# Reshaping a minibinder against a STAS/SEC14 domain-containing protein

The target was a STAS/SEC14 domain-containing protein from Croceivirga radicis.

Target sequence: MLVLKRYIGLIKARSSMAFTINWLDSGVYVNHYGDVWVSDIHKTDNLLYGDERFNSISFQIYDMTGLEKVFEGEKEIKTVVGYDMGATFWKNKMKVAVVSDNNPMVEELYHVYKEGMAHTSWEINLFKTLEEAKSWCGSLKANFLDQ

Starting binder: MVEELLAELLEDEDEEDAFIFLEGFANAVVPIYASRGKDPSEIRKYYNEFQEAADNGDLEKAIKVLEKILEVVKQ

In silico complex, binder last:
């Protein structure tokens, strides 16, 4: 707690970055782009879990193809793992797809996340394209960019 | 079942990392509980006890209090 609180306080001073959340019938699409801190991924989890629509989804797609830089690392991803482990208590069946095309920063963090979630009932996979992720999640016909 | 996941986590990680995981876990409980239309004040005192135990570095107490929080949310 104390260590985590100090860490969160240190990272609040960073410049802004962008993500979007698009809720679907059976899932959610989250797009992270530009310069991203791992703590912003934690912020999106906060928004998803606090939304009642989370009760009815079976997949999450995290599109990372627009990332330029990723700040923060392994310790911050472990916080996200803890948060998602808590969520498995309410949703014991979930697919989490990460989309990234050969970005070594994303692949390194993905590996930490997948290992941390290995003991849970959630399925975690990495795809190079959004189409592959949609296929795996069973949502090929969804238009994630349509309003 | 949650106790088993926590015990496995703590066996494989150092204590600082274990607190990171436990805090993430505990912080997920409140927004999910509230999103089910329930009053999170029912668990507030236990959540405060959890934060106090974690601030004091008392891992064993933090785990026991988290187990109490989970018992309340299962009702």
């Amino acid at each position: 707690m104390l260590v985590l609180k100090r860490y969160i306080g240190l990272i609040k001073a960073r410049s802004s970055m962008a993500f979007t959340i698009n809720w679907l019938d059976s899932g959610v699409y989250v797009n992270h782009y530009g310069d991203v801190w791992v703590s912003d991924i934690h912020k999106t989890d906060n928004l998803l879990y606090g939304d009642e629509r989370f009760n009815s989804i079976s997949f999450q797609i995290y599109d990372m193809t627009g990332l330029e830089k990723v700040f923060e690392g392994e310790k911050e991803i472990k916080t996200v793992v803890g948060y998602d482990m808590g969520a498995t208590f309410w949703k014991n069946k979930m697919k989490v797809a990460v989309v990234s095309d050969n970005n070594p920063m994303v692949e390194e963090l993905y590996h930490v996340y997948k290992e941390g979630m290995a003991h849970t009932s959630w399925e975690i996979n990495l795809f190079k394209t959004l189409e592959e992720a949609k296929s795996w999640c069973g949502s090929l016909k969804a238009n994630f960019l349509d309003q | 079942m949650v106790e088993e996941l926590l015990a496995e986590l703590l066996e494989d990680e150092d204590e600082e990392d274990a607190f990171i995981f436990l805090e993430g876990f505990a912080n997920a409980v409140v927004p999910i509980y509230a999103s089910r239309g329930k009053d999170p004040s029912e668990i507030r005192k236990y959540y405060n006890e959890f934060q106090e135990a974690a601030d004091n570095g008392d891992l064993e107490k933090a785990i026991k209090v988290l187990e109490k929080i989970l018992e309340v949310v299962k009702q």

All structures and binding outcomes here were predicted by computation, and none was measured.

## Around the target's Tyr83, Asn55 and His119

The predicted interaction with the target suffered in the Ala28→Asn mutant. Ala28, in the binder's helix 2, had rested against the target's Tyr83, and with asparagine there the binder had no reliable docked position. A larger, polar side chain probably fit poorly where a methyl group had sufficed. The starting design remained the incumbent, the best design so far.

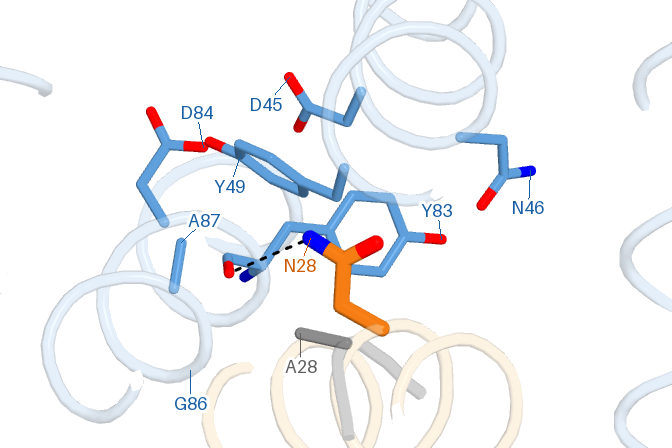
Ala28→Asn near the target's Tyr83, Gly86 and Ala87, with the old side chain gray, the new one orange and target residues blue. The close-ups each come from a single predicted structure, whose polar contacts are dashed; the text goes by what most predictions agree on, which may be fewer bonds.

For this binder, Glu8→Thr + Pro31→Asn + Arg36→Met was predicted to be roughly binding-neutral. In helix 2, Asn31 hydrogen-bonded to the target's Asn46 and Tyr83, which proline had only grazed. However, Thr8 in helix 1 gave up a hydrogen bond to the target's His119, and Met36 lost one to Asn55 while still leaning on Trp90. Gains and losses may have cancelled, and none of the swaps was kept.

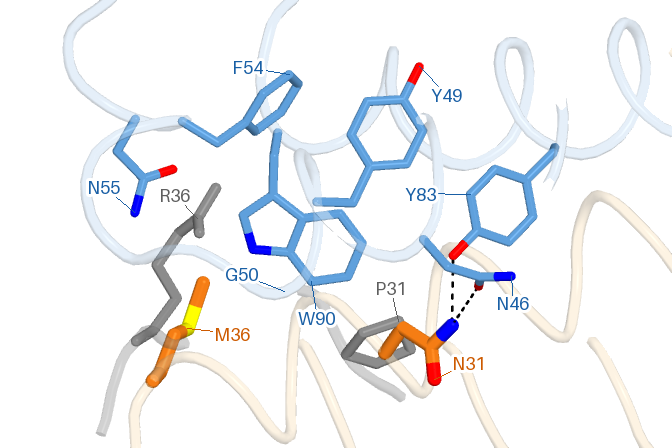
Arg36→Met and Pro31→Asn, with the target's Asn46, Asn55, Tyr83 and Trp90.

The expected change in binding for Leu5→Tyr was essentially none. This helix 1 side chain traded the target's His119 for Val81, Met85 and Gly116. The binder's Met1 found new contacts, but its Val2 left the target's Phe89, so the interface seemed rearranged without being strengthened.

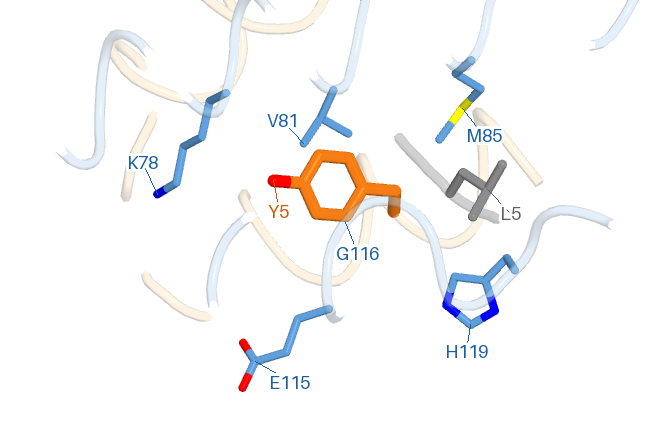
Leu5→Tyr near the target's Val81, Met85 and His119, with the old binder laid onto the new pose.

Arg36→Ser: a worse binder, by prediction. Arginine had reached from helix 2 to hydrogen-bond with the target's Asn55 and lie against Trp90, whereas the serine mutant could not be placed with confidence. Since methionine had been tolerated alongside other swaps, serine's short reach seemed a likelier problem than the lost charge.

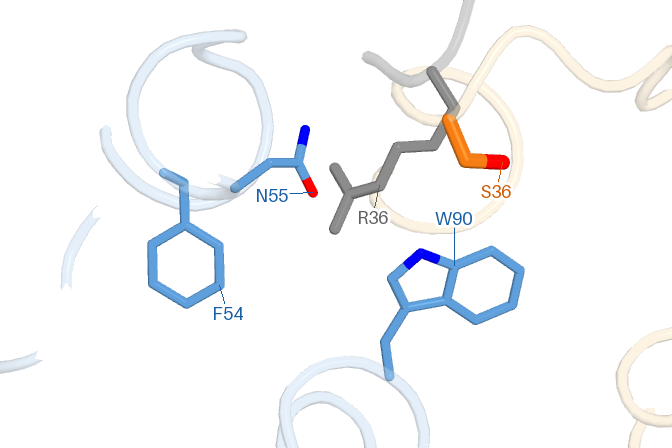
Arg36→Ser beside the target's Phe54, Asn55 and Trp90.

## Along helix 2

What Glu16→Gln did to predicted binding, relative to the incumbent, was next to nothing. The binder's Glu16 had formed a salt bridge with the target's Lys75, and neutral glutamine held no lasting contact. Exposed charge pairs compete with water, which may explain why this one was dispensable.

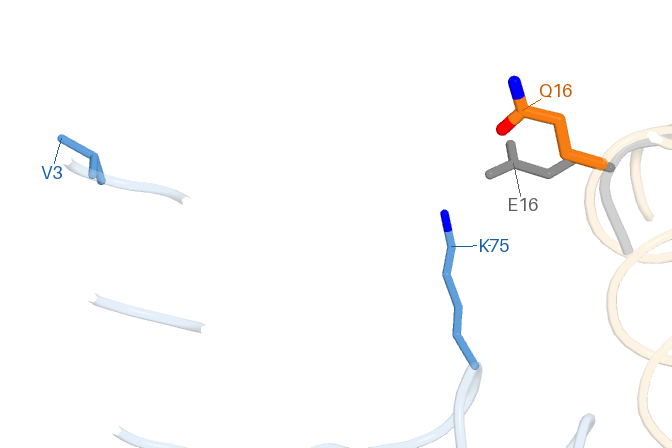
Glu16→Gln with the target's Val3 and Lys75.

With Asp17→Gly swapped in, the binder ended up weaker in the prediction. Asp17 had made a salt bridge with the target's Lys78, and the mutant had no dependable binding position. Glycine both removes the charge and tends to loosen helices, so either effect could have been responsible.

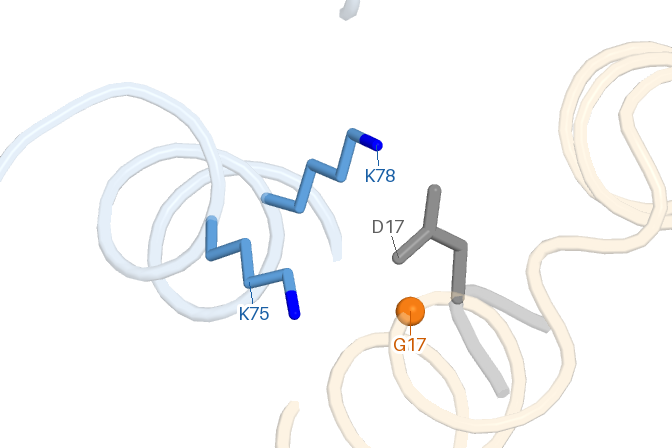
Asp17→Gly near the target's Lys75 and Lys78.

The modelled interaction was largely unaffected by Ser35→Thr. Serine had touched the target's Gly50, while threonine also reached Asp51 and Glu52 and hydrogen-bonded to Asn55. Meanwhile, the binder's Arg36 stopped packing against Asn55 and its Leu5 left His119, perhaps offsetting the gain.

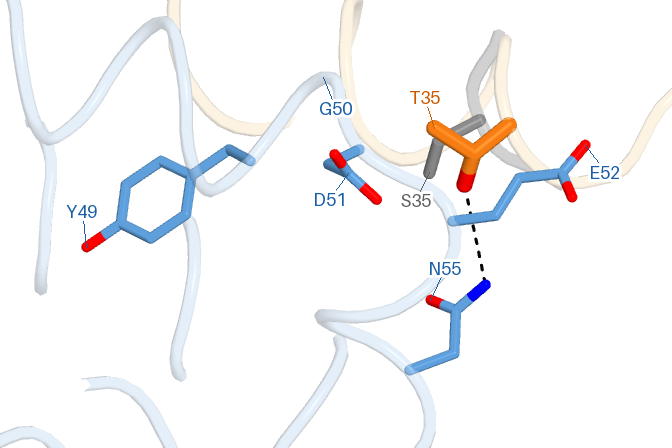
Ser35→Thr beside the target's Gly50, Asp51, Glu52 and Asn55.

For this binder, Val29→Ile came out about neutral for predicted binding. Both side chains merely brushed the target's Trp90, so the added carbon apparently found little to bury itself against.

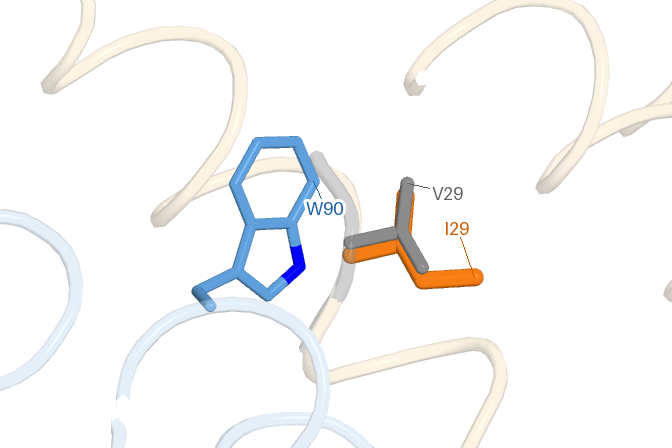
Val29→Ile with the target's Trp90.

The computed change in binding for Ala28→Asp was a decrease. As with asparagine, alanine's contact with the target's Tyr83 gave way to an uncertain docking. Neutral and charged replacements of similar size had both fared worse, suggesting a snug spot with little room for polar groups.

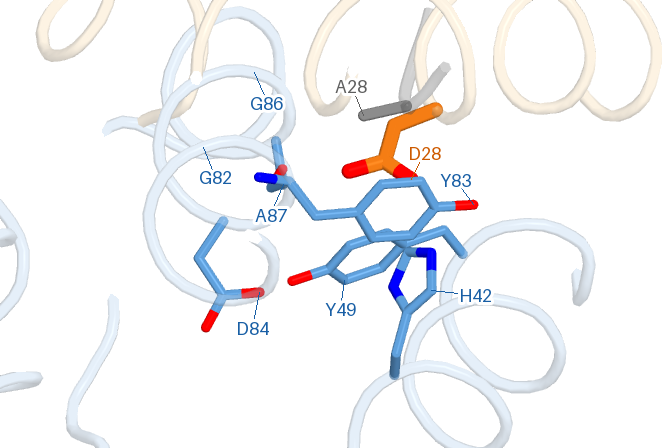
Ala28→Asp near the target's Tyr83 and Asp84, with the mutant laid onto the earlier design's pose.

## From the target's Lys78 to its Phe89 and Trp90

Glu13→Tyr: a better binder, as modelled. In the loop before helix 2, glutamate had formed a salt bridge with the target's Lys78, and tyrosine packed against that lysine instead. It also hydrogen-bonded to the backbone of the target's Gly116, while the binder's Phe21 gained contact with Met85. An aromatic ring can cover a lysine's greasy stem, which may have outweighed the lost charge pair and the loss of Glu8's hydrogen bond to the target's His119. This mutant became the incumbent.

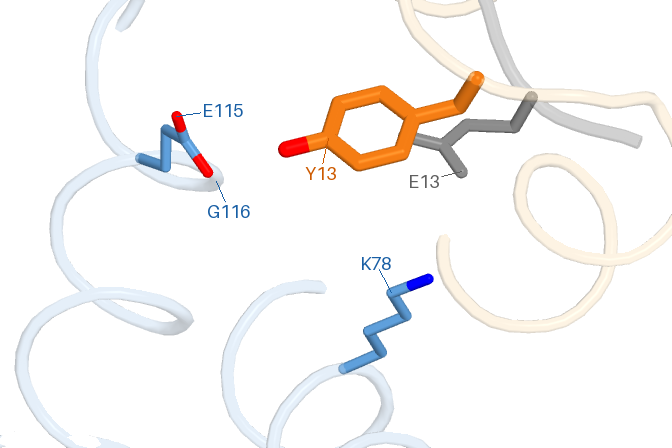
Glu13→Tyr with the target's Lys78, Glu115 and Gly116.

What Met1→Leu + Asp17→Thr + Ile32→Trp + Leu70→Phe did to expected binding was reduce it sharply. The binder's Met1 and Leu70 had touched the target's Phe89, Asp17 had paired with Lys78, and Ile32 had nestled among Tyr49, Ala87 and Trp90. No credible docked arrangement remained. Crowding by tryptophan and loss of the salt bridge were both plausible causes, but the swaps could not be separated.

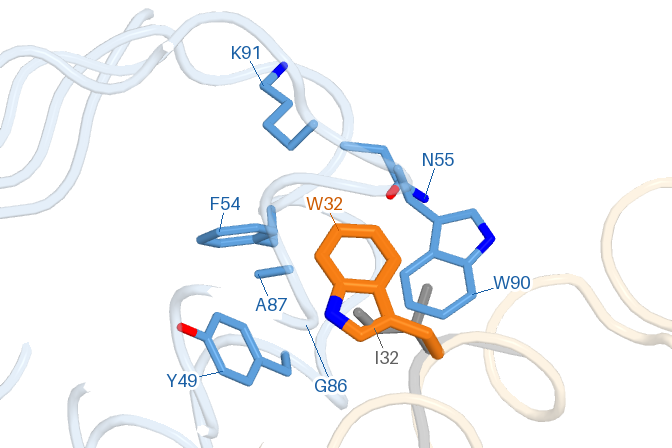
Ile32→Trp among the target's Tyr49, Phe54, Ala87 and Trp90.

With Val73→Ala swapped in, the binder was predicted to bind much like the incumbent. The smaller helix 4 residue still touched the target's Trp90, and the binder's Lys74 gained a hydrogen bond to the backbone of Phe89. Valine's extra bulk seemed unnecessary.

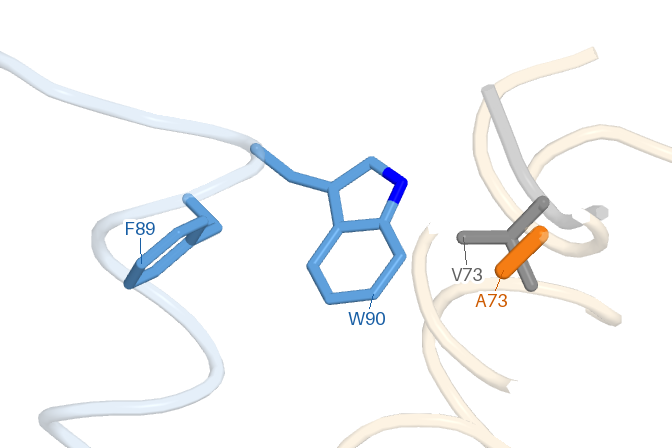
Val73→Ala beside the target's Phe89 and Trp90.

The computed interaction was about the same for the Lys74→Asn mutant. Lysine had stretched from helix 4 to the target's Phe89, and the shorter asparagine made no persistent contact. That touch at the end of the binder probably contributed little.

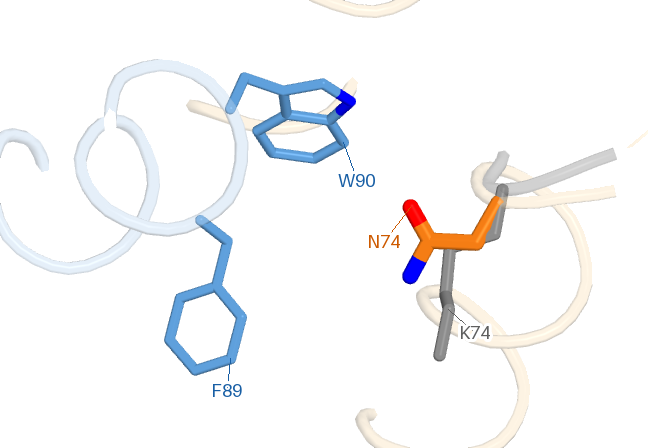
Lys74→Asn near the target's Phe89 and Trp90.

For this binder, Phe21→Trp hindered predicted binding. Phenylalanine in helix 2 had lain across the target's Lys78, Val81, Gly82 and Met85, but tryptophan left the docking unresolved. Its double ring may have been too large to lie against this stretch of target helix.

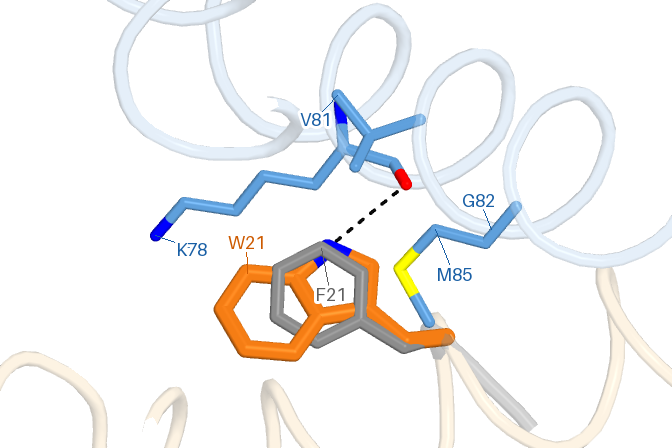
Phe21→Trp with the target's Lys78, Val81, Gly82 and Met85.

The predicted change in binding for Met1→Leu alone was negligible. Either hydrophobic side chain at the binder's N-terminus rested on the target's Phe89. That made this swap an unlikely sole cause of the earlier steep drop.

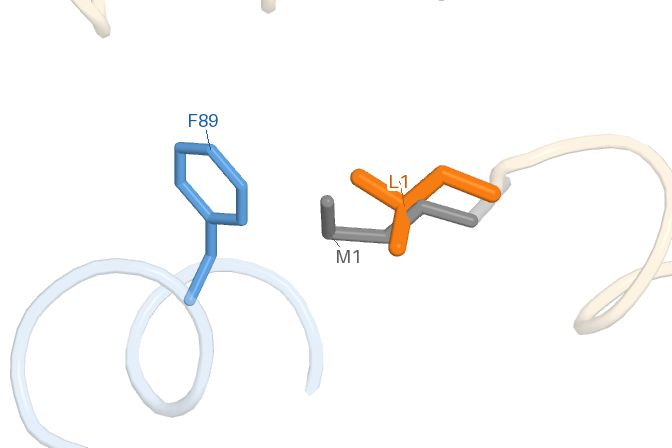
Met1→Leu beside the target's Phe89.

Leu5→Tyr + Ile20→Met + Asn27→Met + Ile32→Val: a far worse binder in the model. In the incumbent, Leu5 had touched the target's Met85, Ile20 had spanned Lys75, Lys78 and Thr79, and Asn27 had met Tyr83. Ile32 had filled the site beside Trp90, which valine might have underfilled. The mutant had no trustworthy bound position, and no single swap could be blamed, although Leu5→Tyr had been harmless in the starting design.

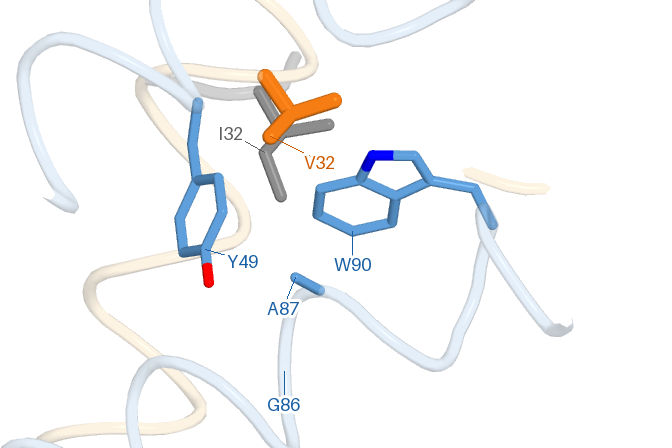
Ile32→Val among the target's Tyr49, Gly86, Ala87 and Trp90.

What Leu70→Trp did to modelled binding was essentially nothing. The large ring in helix 4 touched the target's Phe89 just as leucine had, and isoleucine had kept that contact too when it accompanied the neutral Glu8, Pro31 and Arg36 swaps. The site appeared to accept hydrophobic bulk without rewarding it. The incumbent still carried only Glu13→Tyr.

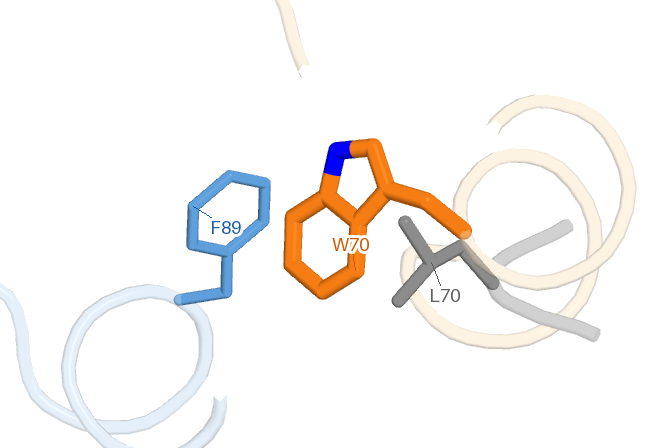
Leu70→Trp with the target's Phe89.

## Helix 2 opposite the target's Tyr49 and Gly50

With Pro31→Phe swapped in, the binder ended up far stronger by prediction. Proline had only skimmed the target's Asn46, Tyr49, Gly50 and Tyr83, whereas phenylalanine settled onto Asn46 and Gly50. The binder's Val29 also closed in on the target's Gly86 and Trp90. Glycine leaves an open patch that a flat ring can cover, and removing proline may have steadied the helix. Asparagine had also removed the proline, in a combination with no net gain, which hinted that the ring mattered. This mutant became the incumbent.

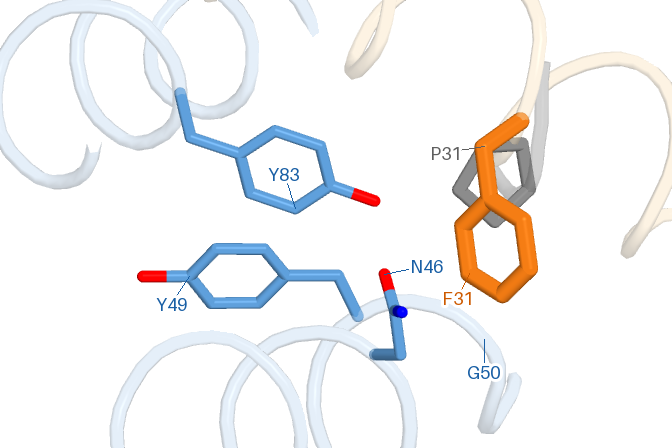
Pro31→Phe with the target's Asn46, Tyr49, Gly50 and Tyr83.

The predicted interaction benefited from Phe21→Leu + Phe25→Ile + Ile32→Met + Arg36→His, all in helix 2. Leu21 kept only the target's Val81 from phenylalanine's broad footprint. Ile25 preserved a backbone hydrogen bond with the target's Gly82 and packing on Met85 and Gly86, while adding Phe89.

Met32 retained the target's Tyr49, Ala87 and Trp90 and reached on to Phe54, plausibly because an unbranched chain can thread between rings. His36 gave up arginine's contacts with the target's Gly50, Asp51 and Glu52, but kept hydrogen bonds to Asn55 and the Tyr49 backbone and lay against Trp90. No swap could be credited individually, and all were carried forward.

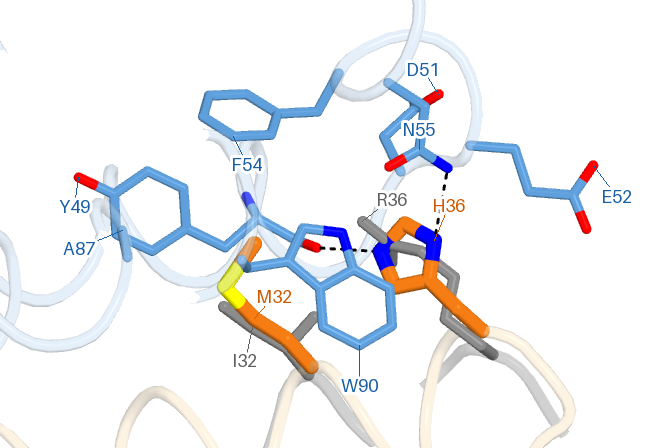
Arg36→His and Ile32→Met with the target's Tyr49, Phe54, Asn55 and Trp90.

## The whole complex

That mutant was the best design overall, with a confidently modelled interface and far better predicted binding than the start. It carried Glu13→Tyr + Phe21→Leu + Phe25→Ile + Pro31→Phe + Ile32→Met + Arg36→His.

Final binder: MVEELLAELLEDYDEEDAFILLEGIANAVVFMYASHGKDPSEIRKYYNEFQEAADNGDLEKAIKVLEKILEVVKQ

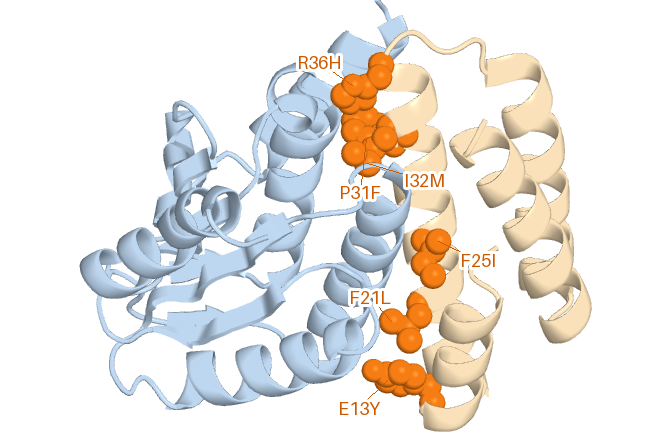
The final complex, with the target pale blue, the binder pale orange and side chains that differ from the start as orange spheres.

## What this target wants

The predictions favored a largely hydrophobic face on the binder's helix 2, laid along the target from Lys78 to Trp90 and across to Tyr49 and Gly50. The clearest single gains came from aromatic rings: phenylalanine at binder position 31, over the target's Gly50, and tyrosine at 13, although Tyr13 was no longer a steady contact in the final complex.

Elsewhere on the binder, the models favored a small alanine at 28, against the target's Tyr83 and Gly86, and aspartate at 17, paired with Lys78. Medium-sized hydrophobic residues suited 21, 25 and 32, and position 36 appeared to need enough length to reach the target's Trp90, with histidine also bonding to Asn55. Support for the final residues at those positions came from one combined mutant.

The predictions argued against asparagine or aspartate at 28, glycine at 17, tryptophan at 21 and serine at 36. Tryptophan and valine at 32 were suspect, though seen only in combinations. Swaps at the binder's N-terminus, at Glu16 and in helix 4 made little predicted difference on their own, leaving the fit of helix 2 as the main thing to protect.